# Single-residue edits to a nanobody against DNA translocase FtsK

The target was the DNA translocase FtsK from Enterobacterales.

Target sequence: MKRVAPQPENYDLQDDKLYPDAVQFVQTSGRATISGLQRHFRIGYNRAAHLIEAMERKGVVSAPTHDGTRTVIGEVVQ

Starting nanobody, numbered sequentially along the chain: EVQLVESGGRLVRTGGSLRLSCAASGLTSPDSYDSWFRQAPGKEREVVADIEYASGRTYHADFVKGRFTISRDNAKNTVYLQMNSLKPEDTAVYYCARIEGDGYRDKYHWGQGTQVTVSS

Predicted complex (target, then binder):
């Protein structure tokens, strides 16, 4: 009961306006966390979770490991 | 080492109001978020609202916007959920959570939950 699935909501039917910026942030910072997105973009949990889930579906970040860590897939690190 | 205890859940009628409390103990990271989630029988747990500890910024799920308000009293280390205009579909176990990010992962701390039942 420690993990919470993101809620299905209509505003993830299309590209969230933040999606390109969120991808860039994750790829440059390596911080693929809900709280990281929330703080950086000043957004709520649902929107941050949907952004990360979209990134997972599109292969930008991995699924979370047992401890909740995600990695950036195919990102060019500095 | 963070412990969260919810209280305030009870039976209320449609249209009624209720305030939930979540008393926290232990140290609080400045980077944490406090959240209310709910889980109805046979459904997945869903976020209702969250509040950023450092700024006090609040966010509410669309299905409760205008009806529910999250707030925090830092002196009491307590998070609240004010619920107005309650509907039968708001019936669920309500959980508070503290989400602490360390830049690499989110660590969740959960309370045990408090039952809210809204009758028609």
């Amino acid at each position: 009961m420690k993990r919470v699935a993101p809620q299905p909501e209509n505003y993830d039917l299309q590209d969230d306006k933040l999606y390109p910026d969120a991808v860039q942030f994750v790829q440059t910072s390596g911080r693929a966390t809900i709280s990281g997105l929330q703080r950086h973009f000043r957004i709520g949990y649902n929107r941050a979770a949907h952004l990360i889930e979209a990134m997972e579906r599109k292969g930008v970040v991995s699924a979370p490991t047992h401890d909740g860590t995600r990695t950036v897939i195919g990102e060019v690190v500095q | 080492e963070v412990q969260l205890v919810e209280s305030g859940g009870r039976l209320v009628r449609t249209g009624g109001s209720l305030r939930l409390s979540c008393a926290a103990s232990g140290l609080t990271s400045p980077d944490s978020y406090d959240s209310w989630f709910r889980q109805a029988p046979g459904k997945e747990r869903e976020v209702v609202a969250d509040i950023e500890y450092a700024s006090g910024r609040t966010y509410h799920a669309d299905f409760v916007k205008g009806r529910f308000t999250i707030s925090r009293d830092n002196a009491k280390n307590t998070v609240y959920l004010q619920m107005n205009s309650l509907k039968p579909e708001d019936t669920a176990v309500y959980y508070c959570a503290r989400i602490e990010g360390d830049g690499y992962r989110d660590k969740y701390h959960w309370g045990q939950g408090t039952q809210v039942t809204v009758s028609s």

All structures and outcomes below came from computational prediction, and none was confirmed by experiment.

Round 1. The edit of G to D at position 101, in the binder's CDR3, was predicted to improve binding. The glycine had only grazed target S35. The aspartate formed salt bridges with target R31 and R39, and hydrogen bonds with target T33, S35 and the backbone of G36. Nearby, binder R105 came into contact with target G68, and binder D106 with target I34. A carboxylate probably suited this site because it could pair with the arginines while accepting hydrogen bonds from the residues between them. This variant became the running best.

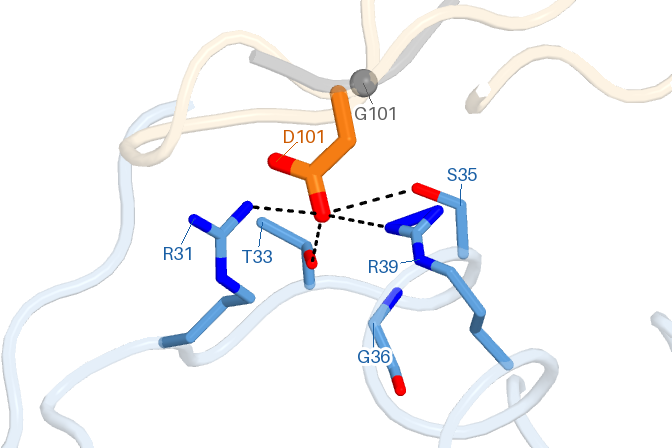
G to D at binder position 101, with the old residue in gray, the new one in orange, and target R31, T33, S35, G36 and R39 in blue. The close-ups each come from a single predicted structure, whose polar contacts are dashed; a bond that most other predictions lack is treated as absent in the text.

Round 2. With Y to R at position 104, also in CDR3, the design scored below the running best. The tyrosine had made only glancing contact with target T33 and the loop from G68 to R70. The arginine lay against target T69 and T71 and formed a main-chain hydrogen bond with target R70, but the binder shifted on the target. Binder D31 lost its hold on target R39, and binder Y33 lost contact with target Q38. In exchange, binder Y33 and E52 settled against target R39, and binder E44 hydrogen-bonded to target N46. The rearrangement, or the added positive charge near target R70, may have outweighed the new contacts. The edit was dropped.

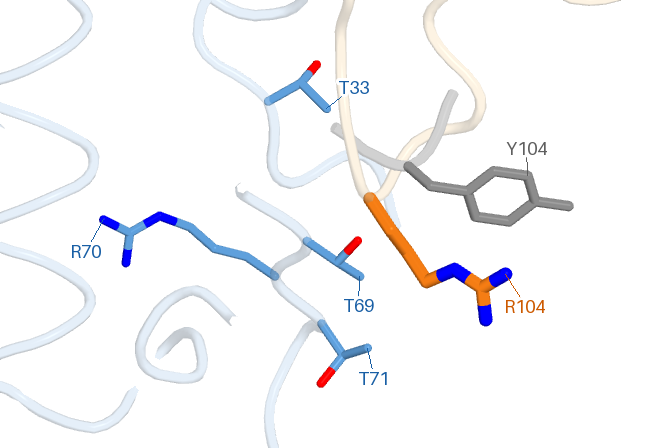
Y to R at binder position 104, shown with target T33, T69, R70 and T71.

Round 3. The edit of D to N at position 50, in CDR2, was strongly disfavored by the calculation. The aspartate had hydrogen-bonded to target Q38 and to the backbone of target Y45, whereas the asparagine variant could not be placed reliably on the target. Asparagine is nearly the same size, but it lacks the charge and replaces an accepting oxygen with a donor group. The site therefore appeared to need the carboxylate itself, and binder D50 was kept.

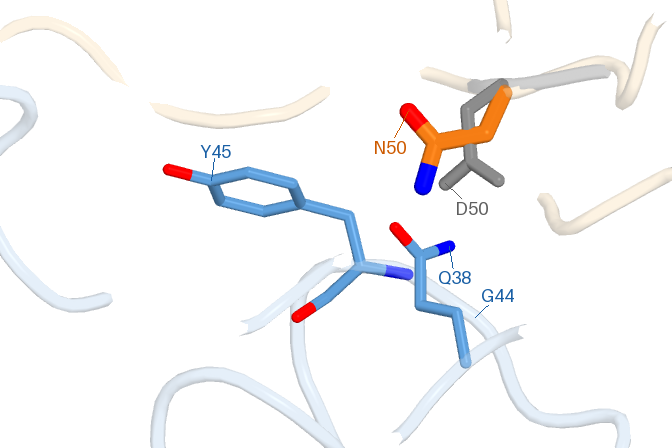
D to N at binder position 50, overlaid on the earlier design's pose, with target Q38, G44 and Y45.

Round 4. Changing Y to W at position 108, in CDR3, made the design much less likely to bind, by the model. Binder Y108 had both rested against target Y45 and hydrogen-bonded to it. With tryptophan, no dependable binding arrangement emerged. The larger ring system may not have fitted, and it lacked the hydroxyl of tyrosine. The running best was unchanged.

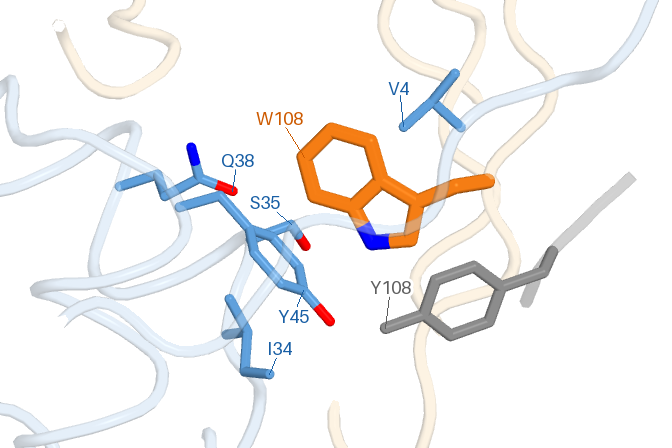
Y to W at binder position 108, shown with target V4, I34, S35, Q38 and Y45.

Round 5. Another edit at the same site, Y to R at position 108, was predicted to impair binding severely. The complex was again too uncertain to show what replaced the tyrosine's contacts with target Y45. Arginine can donate hydrogen bonds, but it is flexible and charged. Together with round 4, this suggested that neither a donor nor an aromatic surface was enough without the geometry of tyrosine, which stayed in place.

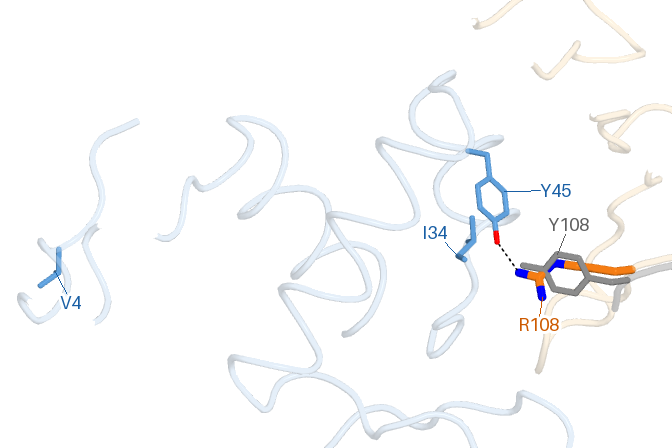
Y to R at binder position 108, shown with target V4, I34 and Y45.

Round 6. The edit of Y to F at position 33, in CDR1, was favored by the calculation. The tyrosine had lain against target S35 and Q38 and hydrogen-bonded to the backbone of target R39. Phenylalanine gave up that bond but made close contact with all of these helical residues, including R39. The ring seemed to be the useful part, and the hydroxyl's bond may not have repaid the cost of burying a polar group. The edit joined D101 in the running best.

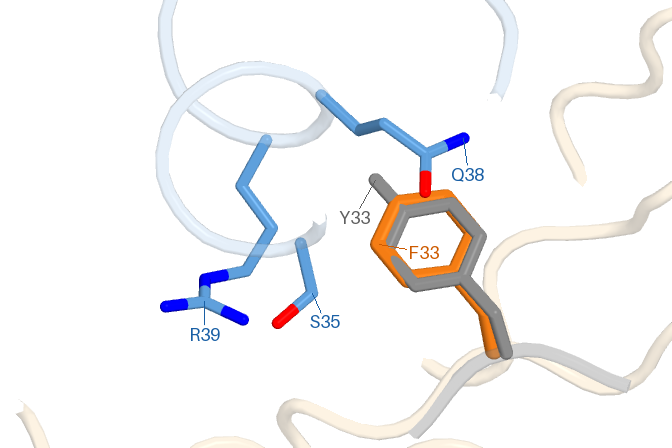
Y to F at binder position 33, shown with target S35, Q38 and R39.

Round 7. With Y to E at position 104, the design scored about level with the running best. In that design, the backbone of binder Y104 had been hydrogen-bonded to the backbone of target R70. Glutamate only skimmed target T33 and the loop from G68 to R70. Losing both the ring and the bond at no clear cost implied that neither contributed much. The edit was not carried forward.

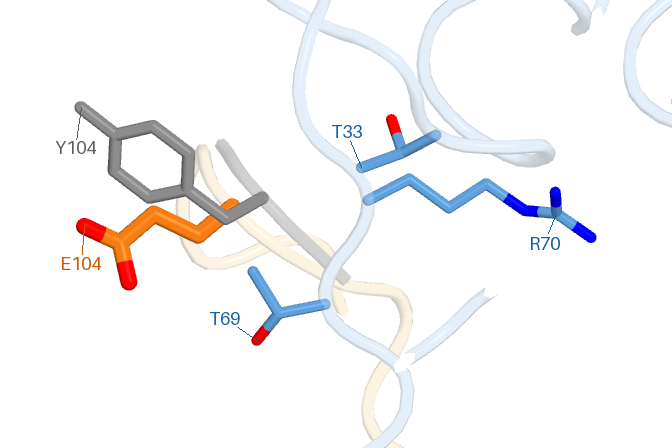
Y to E at binder position 104, shown with target T33, T69 and R70.

Round 8. Changing E to R at position 52, in CDR2, left the design far less likely to bind, by the model. The glutamate had formed a salt bridge with target R39 in the starting design, although it made only marginal contact in the running best. The arginine variant had no well-defined position on the target. Repulsion from target R39, perhaps worsened by the longer side chain, was a plausible cause. Binder E52 was retained.

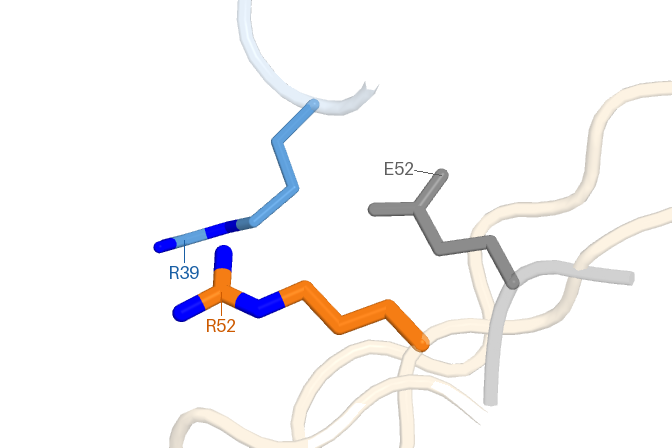
E to R at binder position 52, shown with target R39.

Round 9. The edit of R to K at position 57, in CDR2, was predicted to impair binding. Binder R57 had lain against target R42 despite their like charges, and lysine largely lost that contact. The flat guanidinium groups of arginines can stack on one another, which may explain why an amine of the same charge was a poorer partner. The arginine was kept.

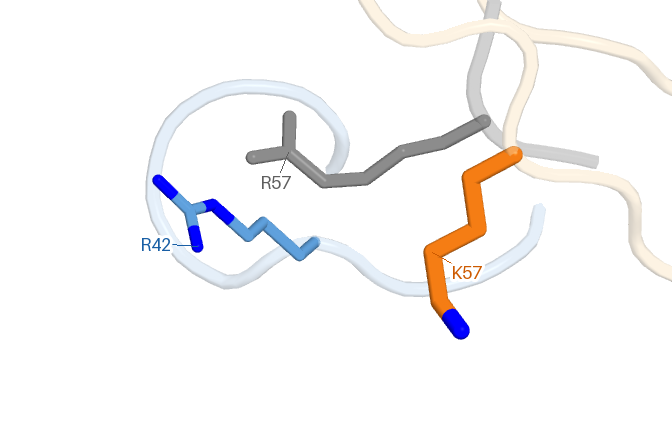
R to K at binder position 57, shown with target R42.

Round 10. With D to S at position 106, in CDR3, the design scored far below the running best. The aspartate had sat against target T33 and I34, hydrogen-bonding to the backbone of target I34 and S35 and to the S35 side chain. The serine variant gave no trustworthy complex. Backbone NH groups at the start of a helix are good partners for a carboxylate, and the shorter, neutral serine probably could not cap them as well. The edit was discarded.

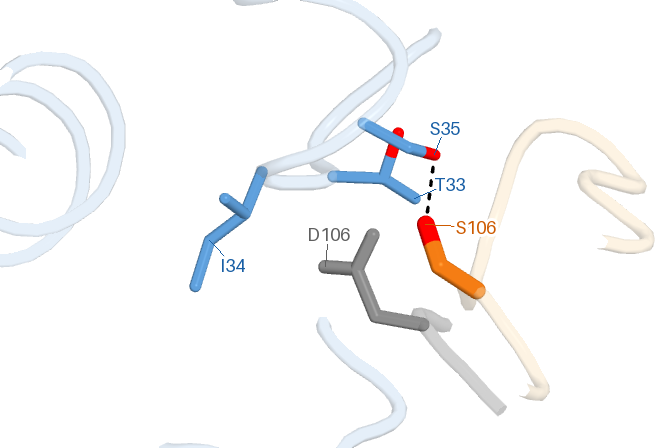
D to S at binder position 106, shown with target T33, I34 and S35.

Round 11. The edit of Y to W at position 59, in CDR2, was disfavored by the calculation. Both rings covered the target loop of R42, I43 and G44, but only tyrosine hydrogen-bonded to the backbone of R42. A salt bridge gained between binder D31 and target R39 did not make up the difference. In contrast to position 33, the hydroxyl seemed useful here, although the bulk of tryptophan could also have mattered. Binder Y59 remained.

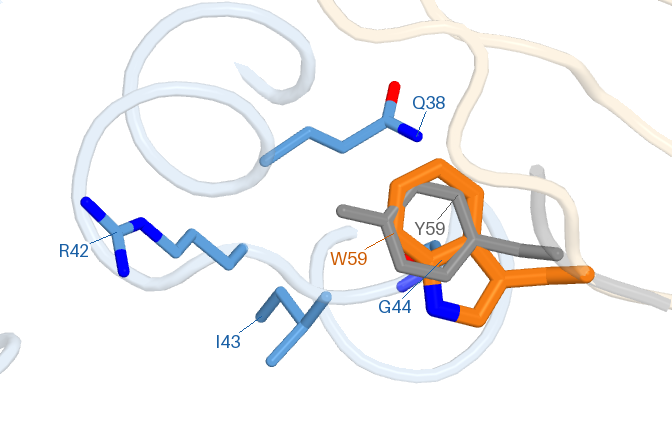
Y to W at binder position 59, shown with target Q38, R42, I43 and G44.

Round 12. Changing R to K at position 105, in CDR3, was predicted to leave binding essentially unchanged. Lysine preserved the contacts with target D67 and G68 but not the arginine's hydrogen bond to the D67 backbone. The hydrogen bond between binder D101 and target S35 also disappeared. Either long, positive side chain appeared adequate beside this acidic target residue. The running best kept R105.

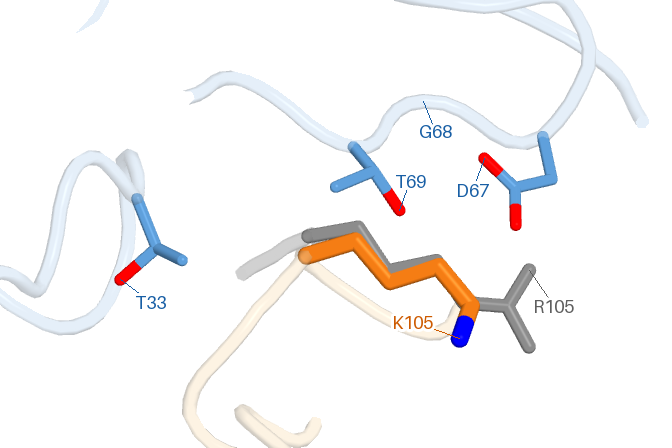
R to K at binder position 105, shown with target T33, D67, G68 and T69.

Round 13. With D to L at position 101, the design was much less likely to bind, by the model. Leucine stayed in contact with target T33 alone, losing the aspartate's salt bridges to target R31 and R39 and its hydrogen bonds to target T33, S35 and G36. This supported the view that the gain in round 1 came from charge and hydrogen bonding, which nonpolar bulk could not supply. Binder D101 was retained.

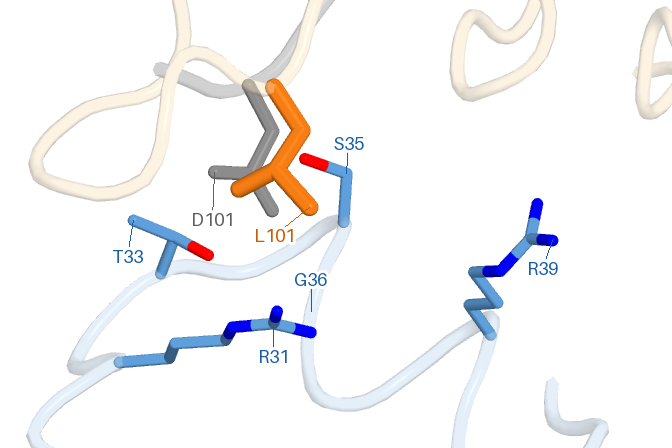
D to L at binder position 101, shown with target R31, T33, S35, G36 and R39.

Round 14. The edit of Y to F at position 104 was neither favored nor disfavored by the calculation. Phenylalanine kept the main-chain hydrogen bond with target R70, which did not involve the tyrosine's hydroxyl. As in round 7, the side chain seemed to add little, and arginine was the only replacement tried here that carried a penalty. The running best stood.

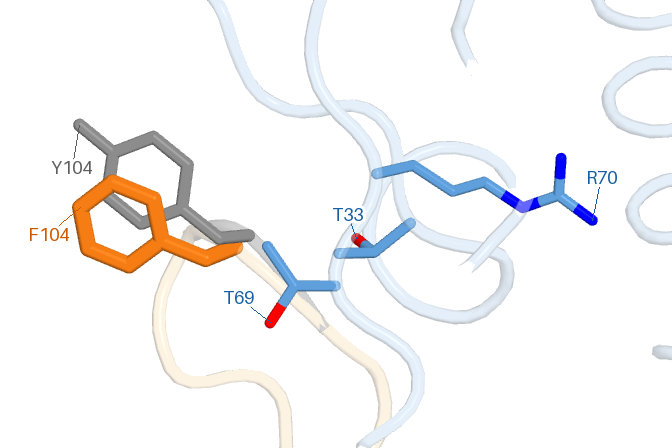
Y to F at binder position 104, shown with target T33, T69 and R70.

Round 15. With D to L at position 102, in CDR3, the design scored above the running best. Both residues merely brushed target R31, and the only change elsewhere was the loss of the hydrogen bond between binder D101 and target S35. The contacts did not explain the gain. The edit was carried forward alongside F33 and D101.

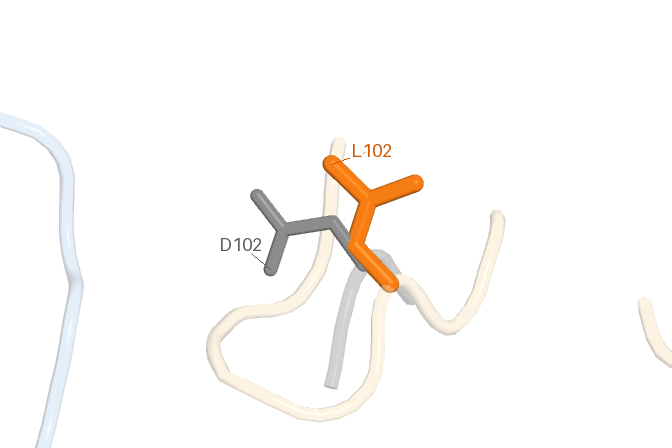
D to L at binder position 102, with no target residue near enough to be drawn.

Round 16. Changing F to H at position 33 was predicted to impair binding greatly. Histidine still met target S35 and Q38 but lost the phenylalanine's contact with target R39. Taken with round 6, this suggested that this face of the target helix preferred a nonpolar six-membered ring, for which the smaller, more polar imidazole was a poor substitute. The edit was not adopted.

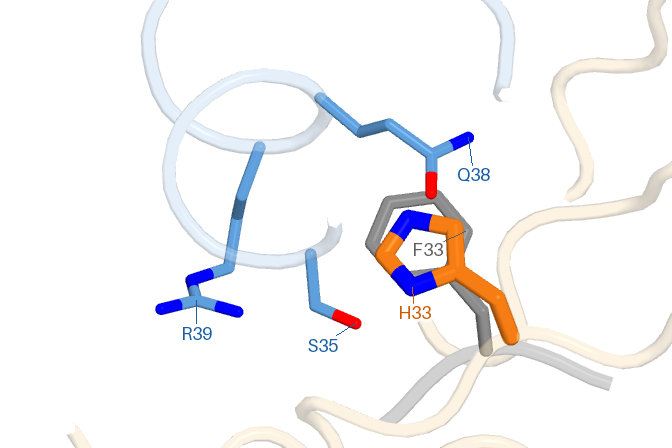
F to H at binder position 33, shown with target S35, Q38 and R39.

The best design overall was that of round 15, which combined Y to F at position 33, G to D at position 101 and D to L at position 102. It scored far above the starting design, and its interface was predicted with confidence.

Final sequence: EVQLVESGGRLVRTGGSLRLSCAASGLTSPDSFDSWFRQAPGKEREVVADIEYASGRTYHADFVKGRFTISRDNAKNTVYLQMNSLKPEDTAVYYCARIEDLGYRDKYHWGQGTQVTVSS

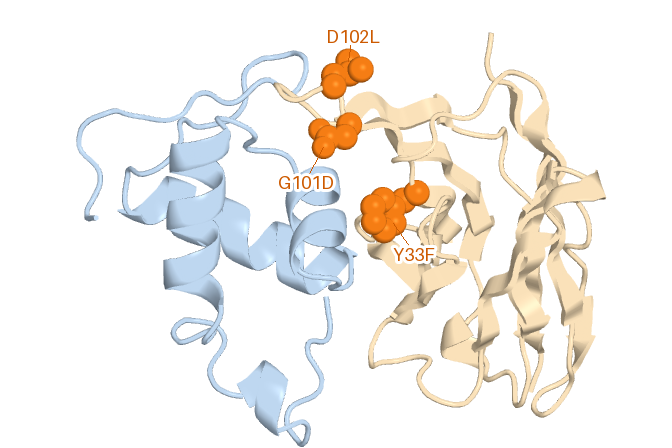
The whole final complex, with the target in pale blue, the binder in pale orange and the side chains that differ from the start as orange spheres.

Against this target, the predictions favored a binder with well-placed carboxylates: D101 between target R31 and R39, D106 at the start of the helix bearing target I34 and S35, and D50 at target Q38 and the Y45 backbone. They also favored particular aromatic residues, namely phenylalanine at binder position 33 against that helix, tyrosine at 59 along the target loop from R42 to G44, and tyrosine at 108 against target Y45. Binder F37, V47 and I99 also contacted target Y45 but were not varied. Arginine was preferred to lysine at binder position 57, and leucine to aspartate at 102, the latter for no evident reason. Position 104 tolerated phenylalanine or glutamate, and position 105 tolerated lysine.

The predictions argued against neutral replacements for the aspartates at binder positions 50, 101 and 106, and against introducing arginine at 52 or 104, near the target's own arginines. They likewise disfavored tryptophan at 59, tryptophan or arginine at 108, and histidine at 33.